# Varying an antibody Fv against an LTXXQ motif family protein

Our target was an LTXXQ motif family protein from Flavobacteriaceae.

Target sequence: MKKLVPILLLLISLNLTAQHKNRDRVKALKVAFITEKLDLSEKEAQAFWPIYNAFESKRANIKYNELRGIKKEIDEKIETMTNAEASKLITRINNAENEMHELKMEFSKKILEILPPKKVILLKTAEDDFKRKMFEEFKKLKRERN

Starting Fv, with VH and VL each numbered sequentially: VH: QVQLQESGPGLVKPSETLSLTCTVSGFSLIGKLWHWVRQAPGKGLEWLGVIIVGFSPIYNTPFTSRLTISVDTSKNQFSLKLSSVTAADTAVYYCARLLSYYFAHWGQGTLVTVSS VL: EIVLTQSPDFQSVTPKEKVTITCRASQSISSDLHWYQQKPDQSPKLLIKHASTLQSGIPSRFSGSGSGTDFTLTINSLEAEDAATYYCQQSRLFPYTFGQGTKLEIK

Computed backbone of the complex, before any changes:
């Protein structure tokens, strides 16, 4: 429970709020960051980006249509939630995590066909680094408003 | 060797649109970040924005409403349009390629003067 | 945005002396800081990348150091050809930003 709330708040703080323009802007920032981190060749970039975009679309669906709904339900109902309802939420969380794991394994398999393993490792670290950079910038902007 | 060359009118009237093109030789536009940077006379460098083929450009905040960066892969060119210009937009305009987070390749720059 | 403040703005220096230029970032940028030299009517030229890595073809009298918020460009034994304006640039976050510049002149 406690570990999921910070993760969901971070995803929301990256401005993945329902605004179409904000999603395109965040995507462009992420793509630019990954592009420089991986130093993709022209051929690598042409093969990589369609696979990455398909993966990101599926990952976003799990985050925003499954996990976000669960977080909302927890936030709204935790003080009145029965043990039966909590058990169903735990099952839904576990199912969504299993779907995410399978998606990541499929993606890793596809990407290893077109990128050297070193660049695949760099991609994993680049995504984590991007999330941290965006979270730090959000915290700074919040402090400056106050 | 990668070469970048800016081209376009050197004189633009106030309220009109500044339009520049960067022609890239020796390297494909695909898979790399292509930037515009400017420098007002006697002033420092100001980053304007970046584009990657196939994705939306990223603009520096003050320019979001006036700046358009685009690519033409058939000509291996990327372009800048800055609308509603004033004298404050007088500058040397550079196109540049980012490599590993630093600007390794710069065009020679082109001065654009905004004057009636 | 991340503001880079260079010091000094201007320095007149005797040949063969050591010159130190500083760049301070408004927030931590790790080692995502690069140094450029610009001579009159020329494009900027990369000197130091990633805070401390000397670019190929740049004389060894140039060096860079620092991490986090405080960075230094050092020119050991200044040469006449080093008269130029020097800029730091951060690549931690968009928008990328430059320091205001440090102009070096030879006495």
């Amino acid at each position: 429970m406690k570990k999921l709330v910070p993760i969901l708040l971070l995803l929301i703080s990256l401005n993945l709020t329902a605004q179409h323009k904000n999603r395109d802007r965040v995507k462009a920032l992420k793509v630019a960051f990954i592009t420089e981190k991986l130093d993709l060749s022209e051929k690598e970039a042409q093969a990589f980006w369609p696979i990455y975009n398909a993966f990101e679309s599926k990952r976003a669906n799990i985050k925003y249509n499954e996990l976000r709904g669960i977080k909302k339900e927890i936030d709204e109902k935790i003080e009145t939630m029965t043990n039966a309802e909590a058990s169903k939420l735990i099952t839904r969380i576990n199912n969504a995590e299993n779907e995410m794991h399978e998606l990541k394994m499929e993606f890793s398999k596809k990407i290893l066909e077109i990128l050297p393993p070193k660049k695949v490792i760099l991609l994993k670290t680049a995504e984590d680094d991007f999330k941290r950079k965006m979270f730090e910038e959000f915290k700074k902007l919040k402090r400056e408003r106050n | 060797q990668v070469q970048l060359q800016e081209s376009g009118p050197g004189l633009v009237k106030p309220s009109e649109t500044l339009s520049l093109t960067c022609t890239v030789s020796g390297f494909s536009l695909i898979g790399k970040l292509w930037h515009w940077v400017r420098q007002a006379p006697g002033k420092g460098l100001e980053w304007l924005g970046v584009i990657i083929v196939g994705f939306s450009p990223i603009y520096n905040t003050p320019f979001t409403s006036r700046l358009t960066i685009s690519v033409d892969t058939s000509k291996n060119q990327f372009s800048l349009k800055l609308s509603s210009v004033t004298a404050a937009d007088t500058a040397v305009y550079y196109c540049a390629r980012l490599l590993s987070y630093y600007f390794a390749h710069w065009g020679q720059g082109t001065l654009v003067t905004v004057s009636s | 945005e991340i503001v880079l403040t260079q010091s000094p703005d201007f320095q007149s220096v005797t040949p063969k002396e050591k010159v130190t230029i500083t760049c301070r970032a408004s927030q931590s940028i790790s080692s995502d800081l690069h140094w450029y030299q610009q001579k009159p009517d020329q494009s900027p030229k990369l000197l130091i990348k990633h805070a401390s890595t000397l670019q190929s073809g740049i004389p060894s009298r140039f060096s860079g150091s620092g991490s986090g918020t405080d960075f230094t460009l050092t020119i050991n034994s200044l040469e006449a050809e080093d008269a130029a304006t020097y800029y730091c640039q951060q690549s931690r976050l968009f928008p990328y930003t430059f320091g205001q510049g440090t102009k070096l002149e030879i006495k």

All structures and binding effects here were computed rather than measured, and they may be mistaken.

## Trial 1: VH I52V

Let's begin with VH I52V, which came out behind the starting design, our first template, in the prediction. The isoleucine had rested against target V31 and T35. With valine, one carbon shorter, no reliable pose emerged, so this template may have depended on that extra reach.

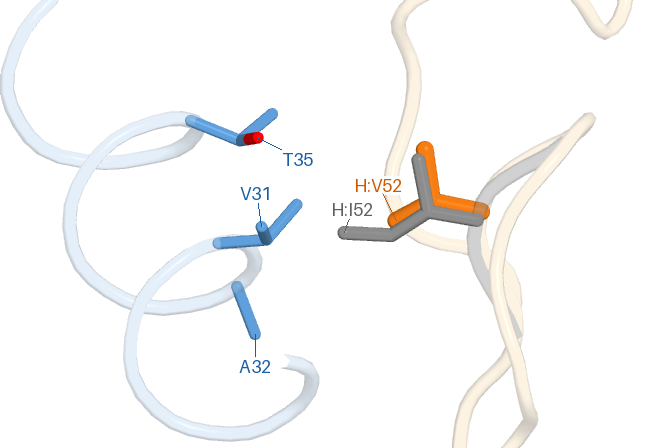
VH I52V laid onto the template's pose, with the old side chain gray, the new one orange and target V31, A32 and T35 blue. Only one of the repeated predictions is pictured each time, with dashes for its possible hydrogen bonds; only those that persist from model to model count as bonds in the text.

## Trial 2: VH L98F

The prediction put VH L98F behind. Leucine had packed against target E36, whereas the variant could not be placed with confidence. Perhaps the rigid aromatic ring needed more room than the site offered.

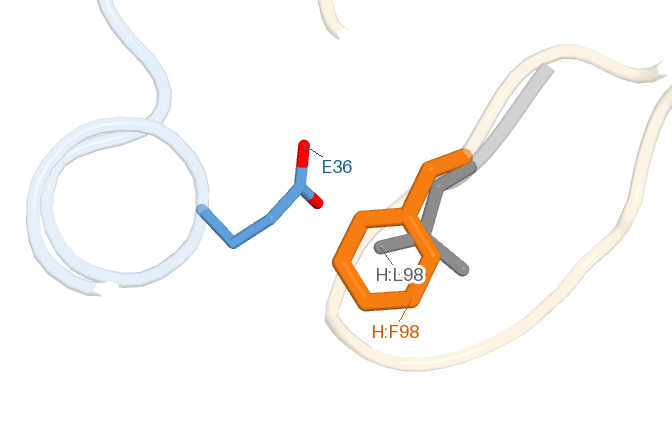
VH L98F overlaid on the template's pose, beside target E36.

## Trial 3: VH L98V

At the same position, VH L98V came out about level. Valine kept the contact with target E36, so a smaller side chain seemed tolerable. The template stayed as it was.

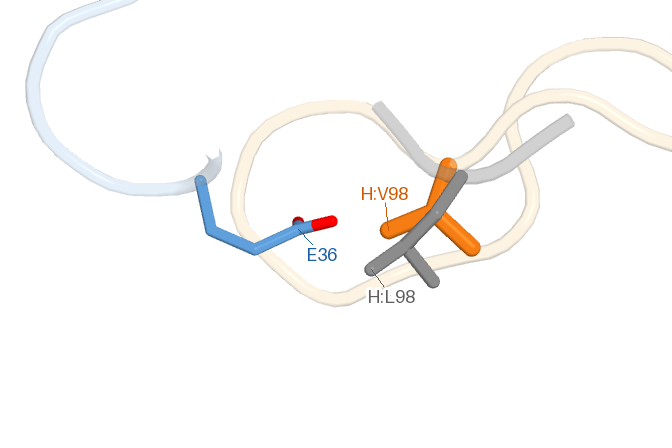
VH L98V beside target E36.

## Trial 4: VH S100N

VH S100N roughly tied with the template and was not kept. Both residues hydrogen-bonded to target E36 through their backbone, which probably explains why the side chain mattered little.

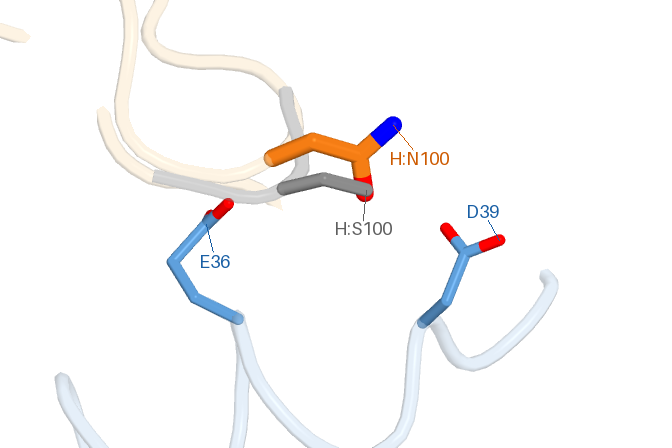
VH S100N with target E36 and D39.

## Trial 5: VH L33S

VH L33S came out far ahead in the prediction and became the template. In CDR-H1, leucine had touched target A32 and E36; serine touched only E36, and the pose shifted.

Now consider CDR-H3. VH R97 gained a salt bridge to target D39, VH L99 packed against that same aspartate, and VH S100 made a backbone-to-backbone hydrogen bond with target E36. Two backbone hydrogen bonds were lost, from VH Y101 to target E36 and from VL R92 to target K133. A small polar residue plausibly suited this acidic patch better and let the neighboring loop settle against it.

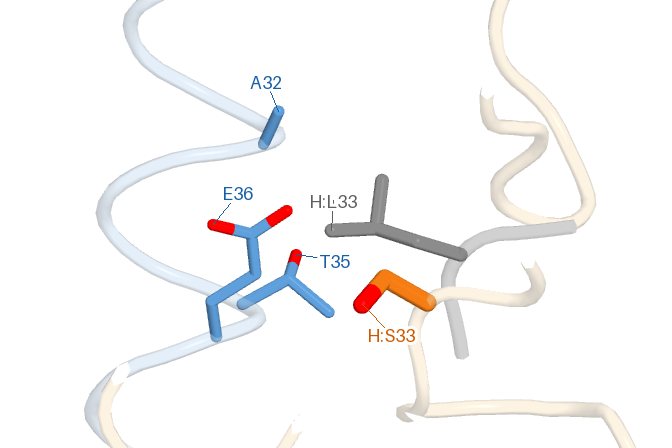
VH L33S with target A32, T35 and E36.

## Trial 6: VH Y101K

Against that new template, VH Y101K fell far behind. The tyrosine had lain against target F33, E36 and K37 and hydrogen-bonded to the F33 backbone. Lysine gave no trustworthy pose, presumably because a flexible charged chain could not replace the ring, especially beside target K37.

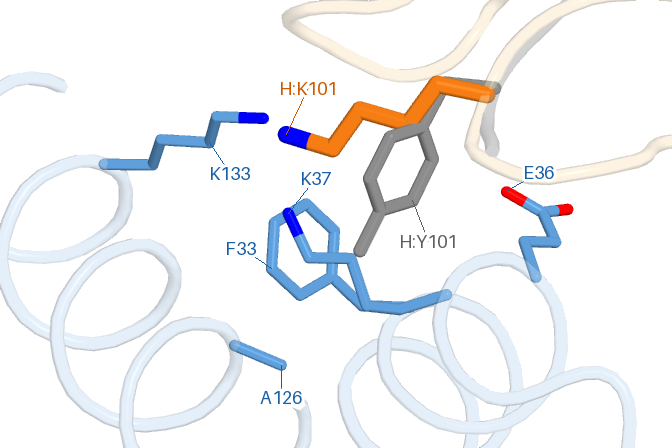
VH Y101K overlaid on the template's pose, with target F33, E36, K37, A126 and K133.

## Trial 7: VH I30S

With VH I30S, the design came out behind. Serine still touched target E42, as isoleucine had. VH G31 even gained a backbone hydrogen bond with target L40, and VL L93 a contact with target K133. The contacts did not explain this result.

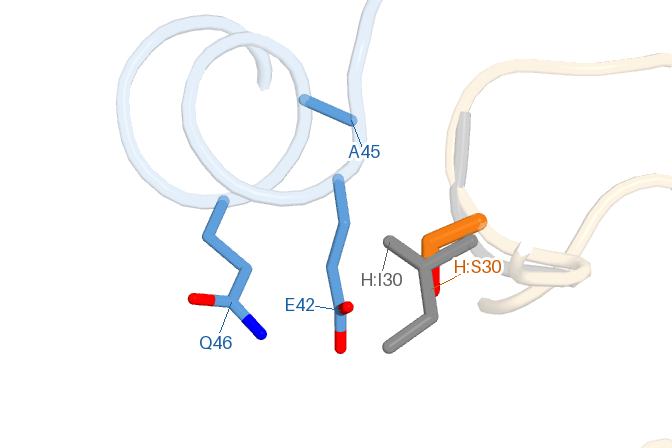
VH I30S with target E42, A45 and Q46.

## Trial 8: VH S28D

Nearby in CDR-H1, VH S28D landed far behind in the prediction. Serine had touched and hydrogen-bonded to target E42; with aspartate, the complex became uncertain. The likely reason was that a hydrogen-bond donor had become a negative charge facing another negative charge.

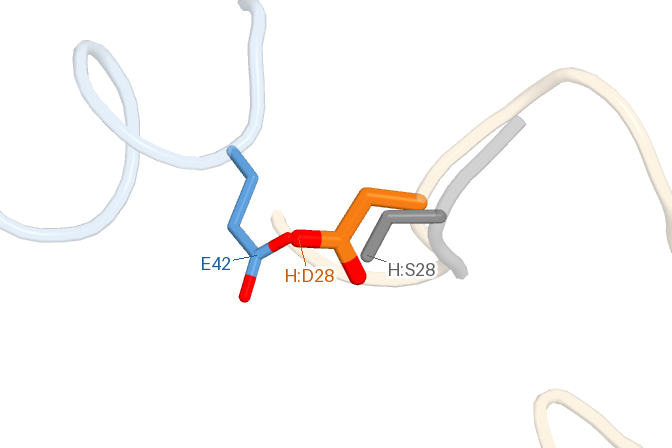
VH S28D overlaid on the template's pose, beside target E42.

## Trial 9: VH K32L

The mutation VH K32L came out behind. Lysine had formed a salt bridge with target D39 and a hydrogen bond to the backbone of target L40. Leucine could make neither, and in a different pose it only grazed target V31, T35, A45 and W49. The lysine's amino group apparently helped hold the Fv in register.

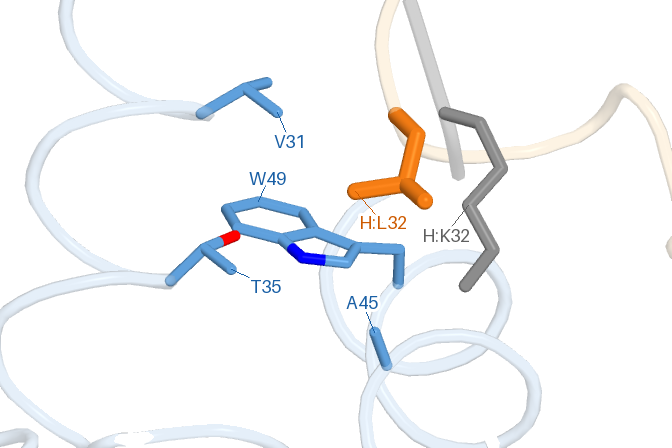
VH K32L with the old binder laid onto the new pose, near target V31, T35, A45 and W49.

## Trial 10: VL L93G

Over in CDR-L3, VL L93G finished behind the template. Leucine had leaned on target E137, while glycine merely brushed target K133. Lost packing, a more flexible loop, or both could have been responsible.

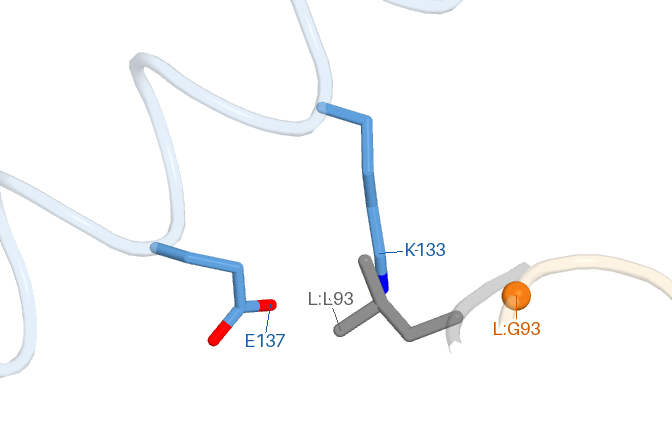
VL L93G with target K133 and E137.

## Trial 11: VH I52V

VH I52V, now alongside VH S33, came out ahead and joined the template. Valine kept target V31 and T35 but gave up A32. Meanwhile, VL R92 regained its backbone hydrogen bond to target K133, and VL L93 moved from target E137 to K133.

Remember that this mutation fell behind in trial 1. The templates differed only at VH position 33, so the shifted pose may have suited a shorter side chain.

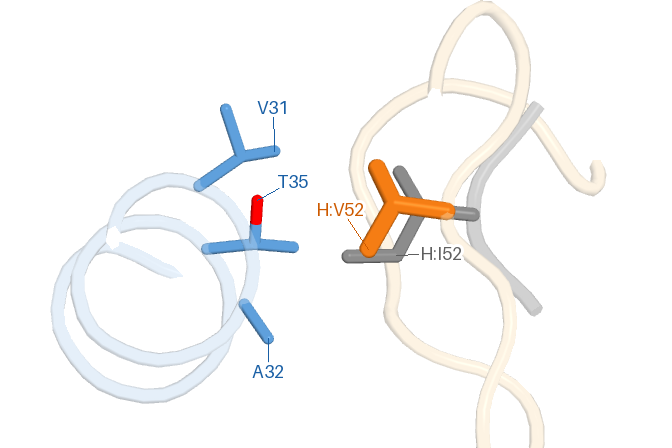
VH I52V with target V31, A32 and T35.

## Trial 12: VH Y101R

The prediction placed VH Y101R far behind. Tyrosine had still been packing against target F33, E36 and K37 and bonding to the F33 backbone; arginine yielded no dependable pose. Together with the lysine result, this suggested that the site preferred a neutral ring to a positive charge, despite the nearby glutamate.

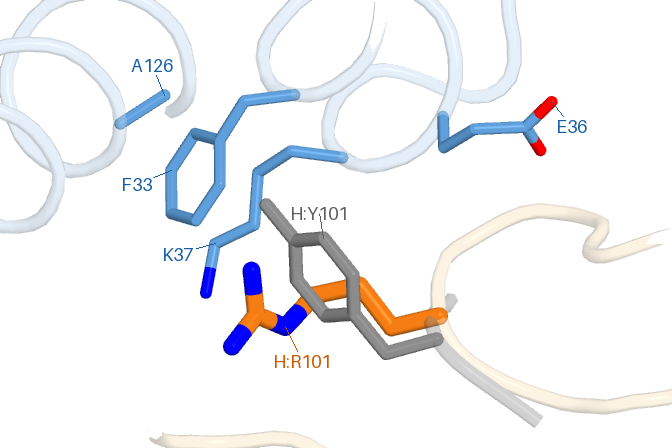
VH Y101R with target F33, E36, K37 and A126.

## Trial 13: VH V50R

In CDR-H2, VH V50R came out far behind. Valine had hardly reached target E36, and you might imagine arginine bridging to it. Instead, no convincing complex was predicted, possibly because there was too little room for so large a charged group.

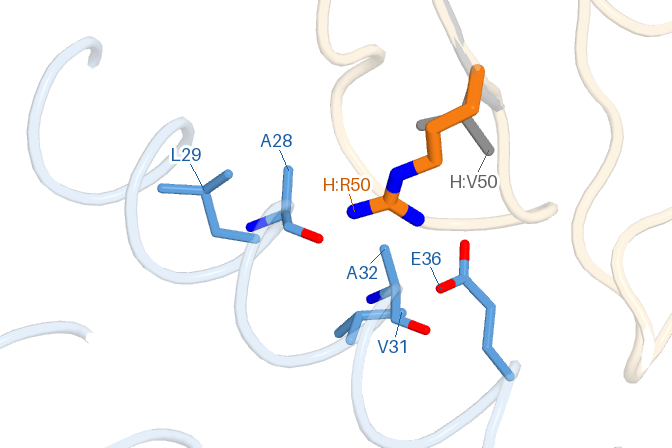
VH V50R overlaid on the template's pose, with target A28, L29, V31, A32 and E36.

## Trial 14: VH I30H

VH I30H ended far behind in the prediction. Isoleucine had sat against target E42, and histidine left the pose unresolved. Since serine had also fallen behind, an aliphatic side chain here may have helped shape CDR-H1.

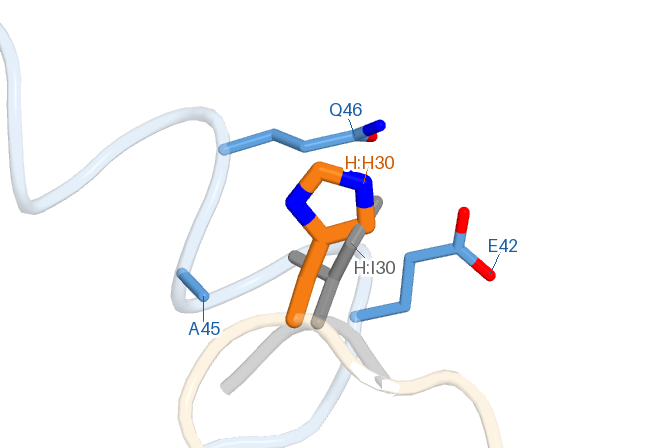
VH I30H overlaid on the template's pose, with target E42, A45 and Q46.

## Trial 15: VL R92N

VL R92N put the design far behind. Although close to the positive charges of target R132 and K133, arginine had packed against K133, hydrogen-bonded to it through its own backbone, and formed a salt bridge with target E136. Asparagine produced no reliable pose, suggesting that arginine's reach and charge pairing outweighed any repulsion.

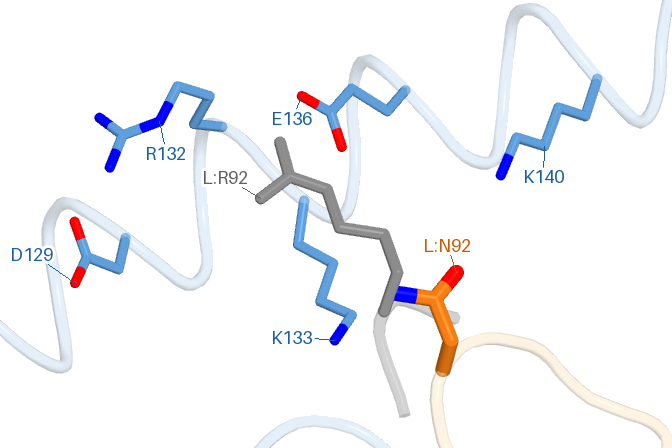
VL R92N with target D129, R132, K133, E136 and K140.

## Trial 16: VL F94Y

VL F94Y came out about even and was not carried forward. The ring kept target L29 and A32, lost F33, and gained a hydrogen bond to E36. Elsewhere, VH K32 added packing against target D39, while VL L93 and VL Y96 lost theirs against target K133 and E36, respectively. Gains and losses seemed to cancel.

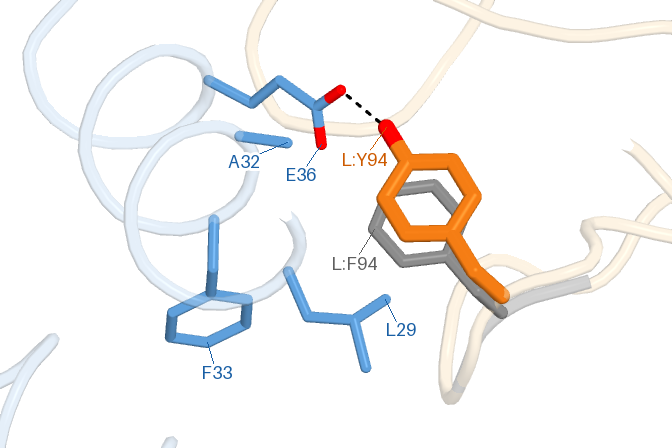
VL F94Y with target L29, A32, F33 and E36.

## Trial 17: VH L98V

VH L98V, now alongside VH S33 and V52, came out ahead in the prediction and was kept. Valine touched target E36 as leucine had, and VL L93 lost its contact with target K133, so the contacts offered no clear explanation. Given the tie in trial 3, the benefit apparently depended on one or both earlier mutations.

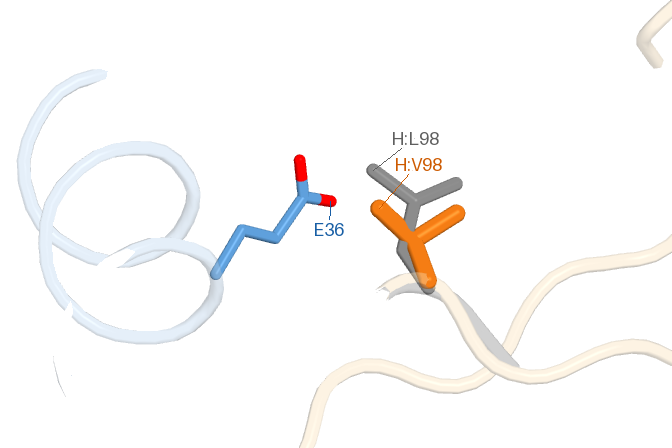
VH L98V beside target E36.

## What this target wants from a binder

The best design of the series carried VH L33S, I52V and L98V, and it came out far ahead of the start, with a confidently predicted interface.

Final Fv: VH: QVQLQESGPGLVKPSETLSLTCTVSGFSLIGKSWHWVRQAPGKGLEWLGVIVVGFSPIYNTPFTSRLTISVDTSKNQFSLKLSSVTAADTAVYYCARVLSYYFAHWGQGTLVTVSS VL: EIVLTQSPDFQSVTPKEKVTITCRASQSISSDLHWYQQKPDQSPKLLIKHASTLQSGIPSRFSGSGSGTDFTLTINSLEAEDAATYYCQQSRLFPYTFGQGTKLEIK

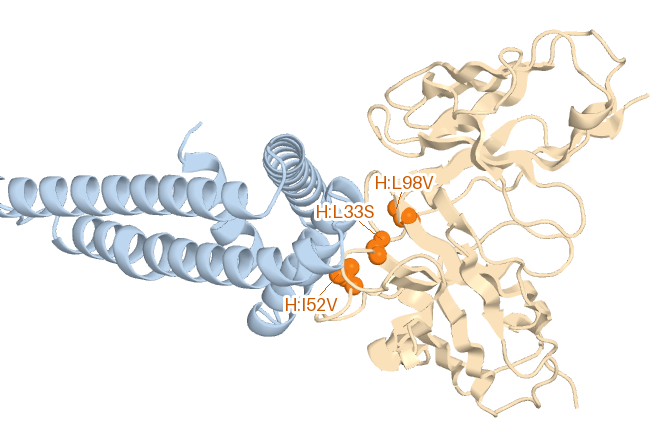
The whole final complex, with the target pale blue, the binder pale orange and the side chains that differ from the start as orange spheres.

So what should you take away? First, the predictions favored modest side chains around target E36, with serine at VH 33 and valine at VH 98. In the final model, that glutamate made hydrogen bonds with VH S33, VH H35, VL Y96 and the VH S100 backbone. The neighboring acids had complementary partners: positive VH K32 and R97 for target D39, and the hydrogen-bonding VH S28 for target E42.

Second, they favored nonpolar and aromatic packing along the helices. VH V52, F55 and I58, with VL F94, covered target A28, L29, V31, A32, T35 and W49, although VH 55 and 58 were never varied. Tyrosine was preferred at VH 101, aliphatic residues at VH 30 and VL 93, and arginine at VL 92, against target K133.

Finally, the predictions argued against an acid at VH 28, loss of the lysine at VH 32, long positive side chains at VH 50 or 101, and, at least in the starting design, phenylalanine at VH 98. Context mattered too: the valines at VH 52 and 98 came out ahead only in templates that already had serine at VH 33.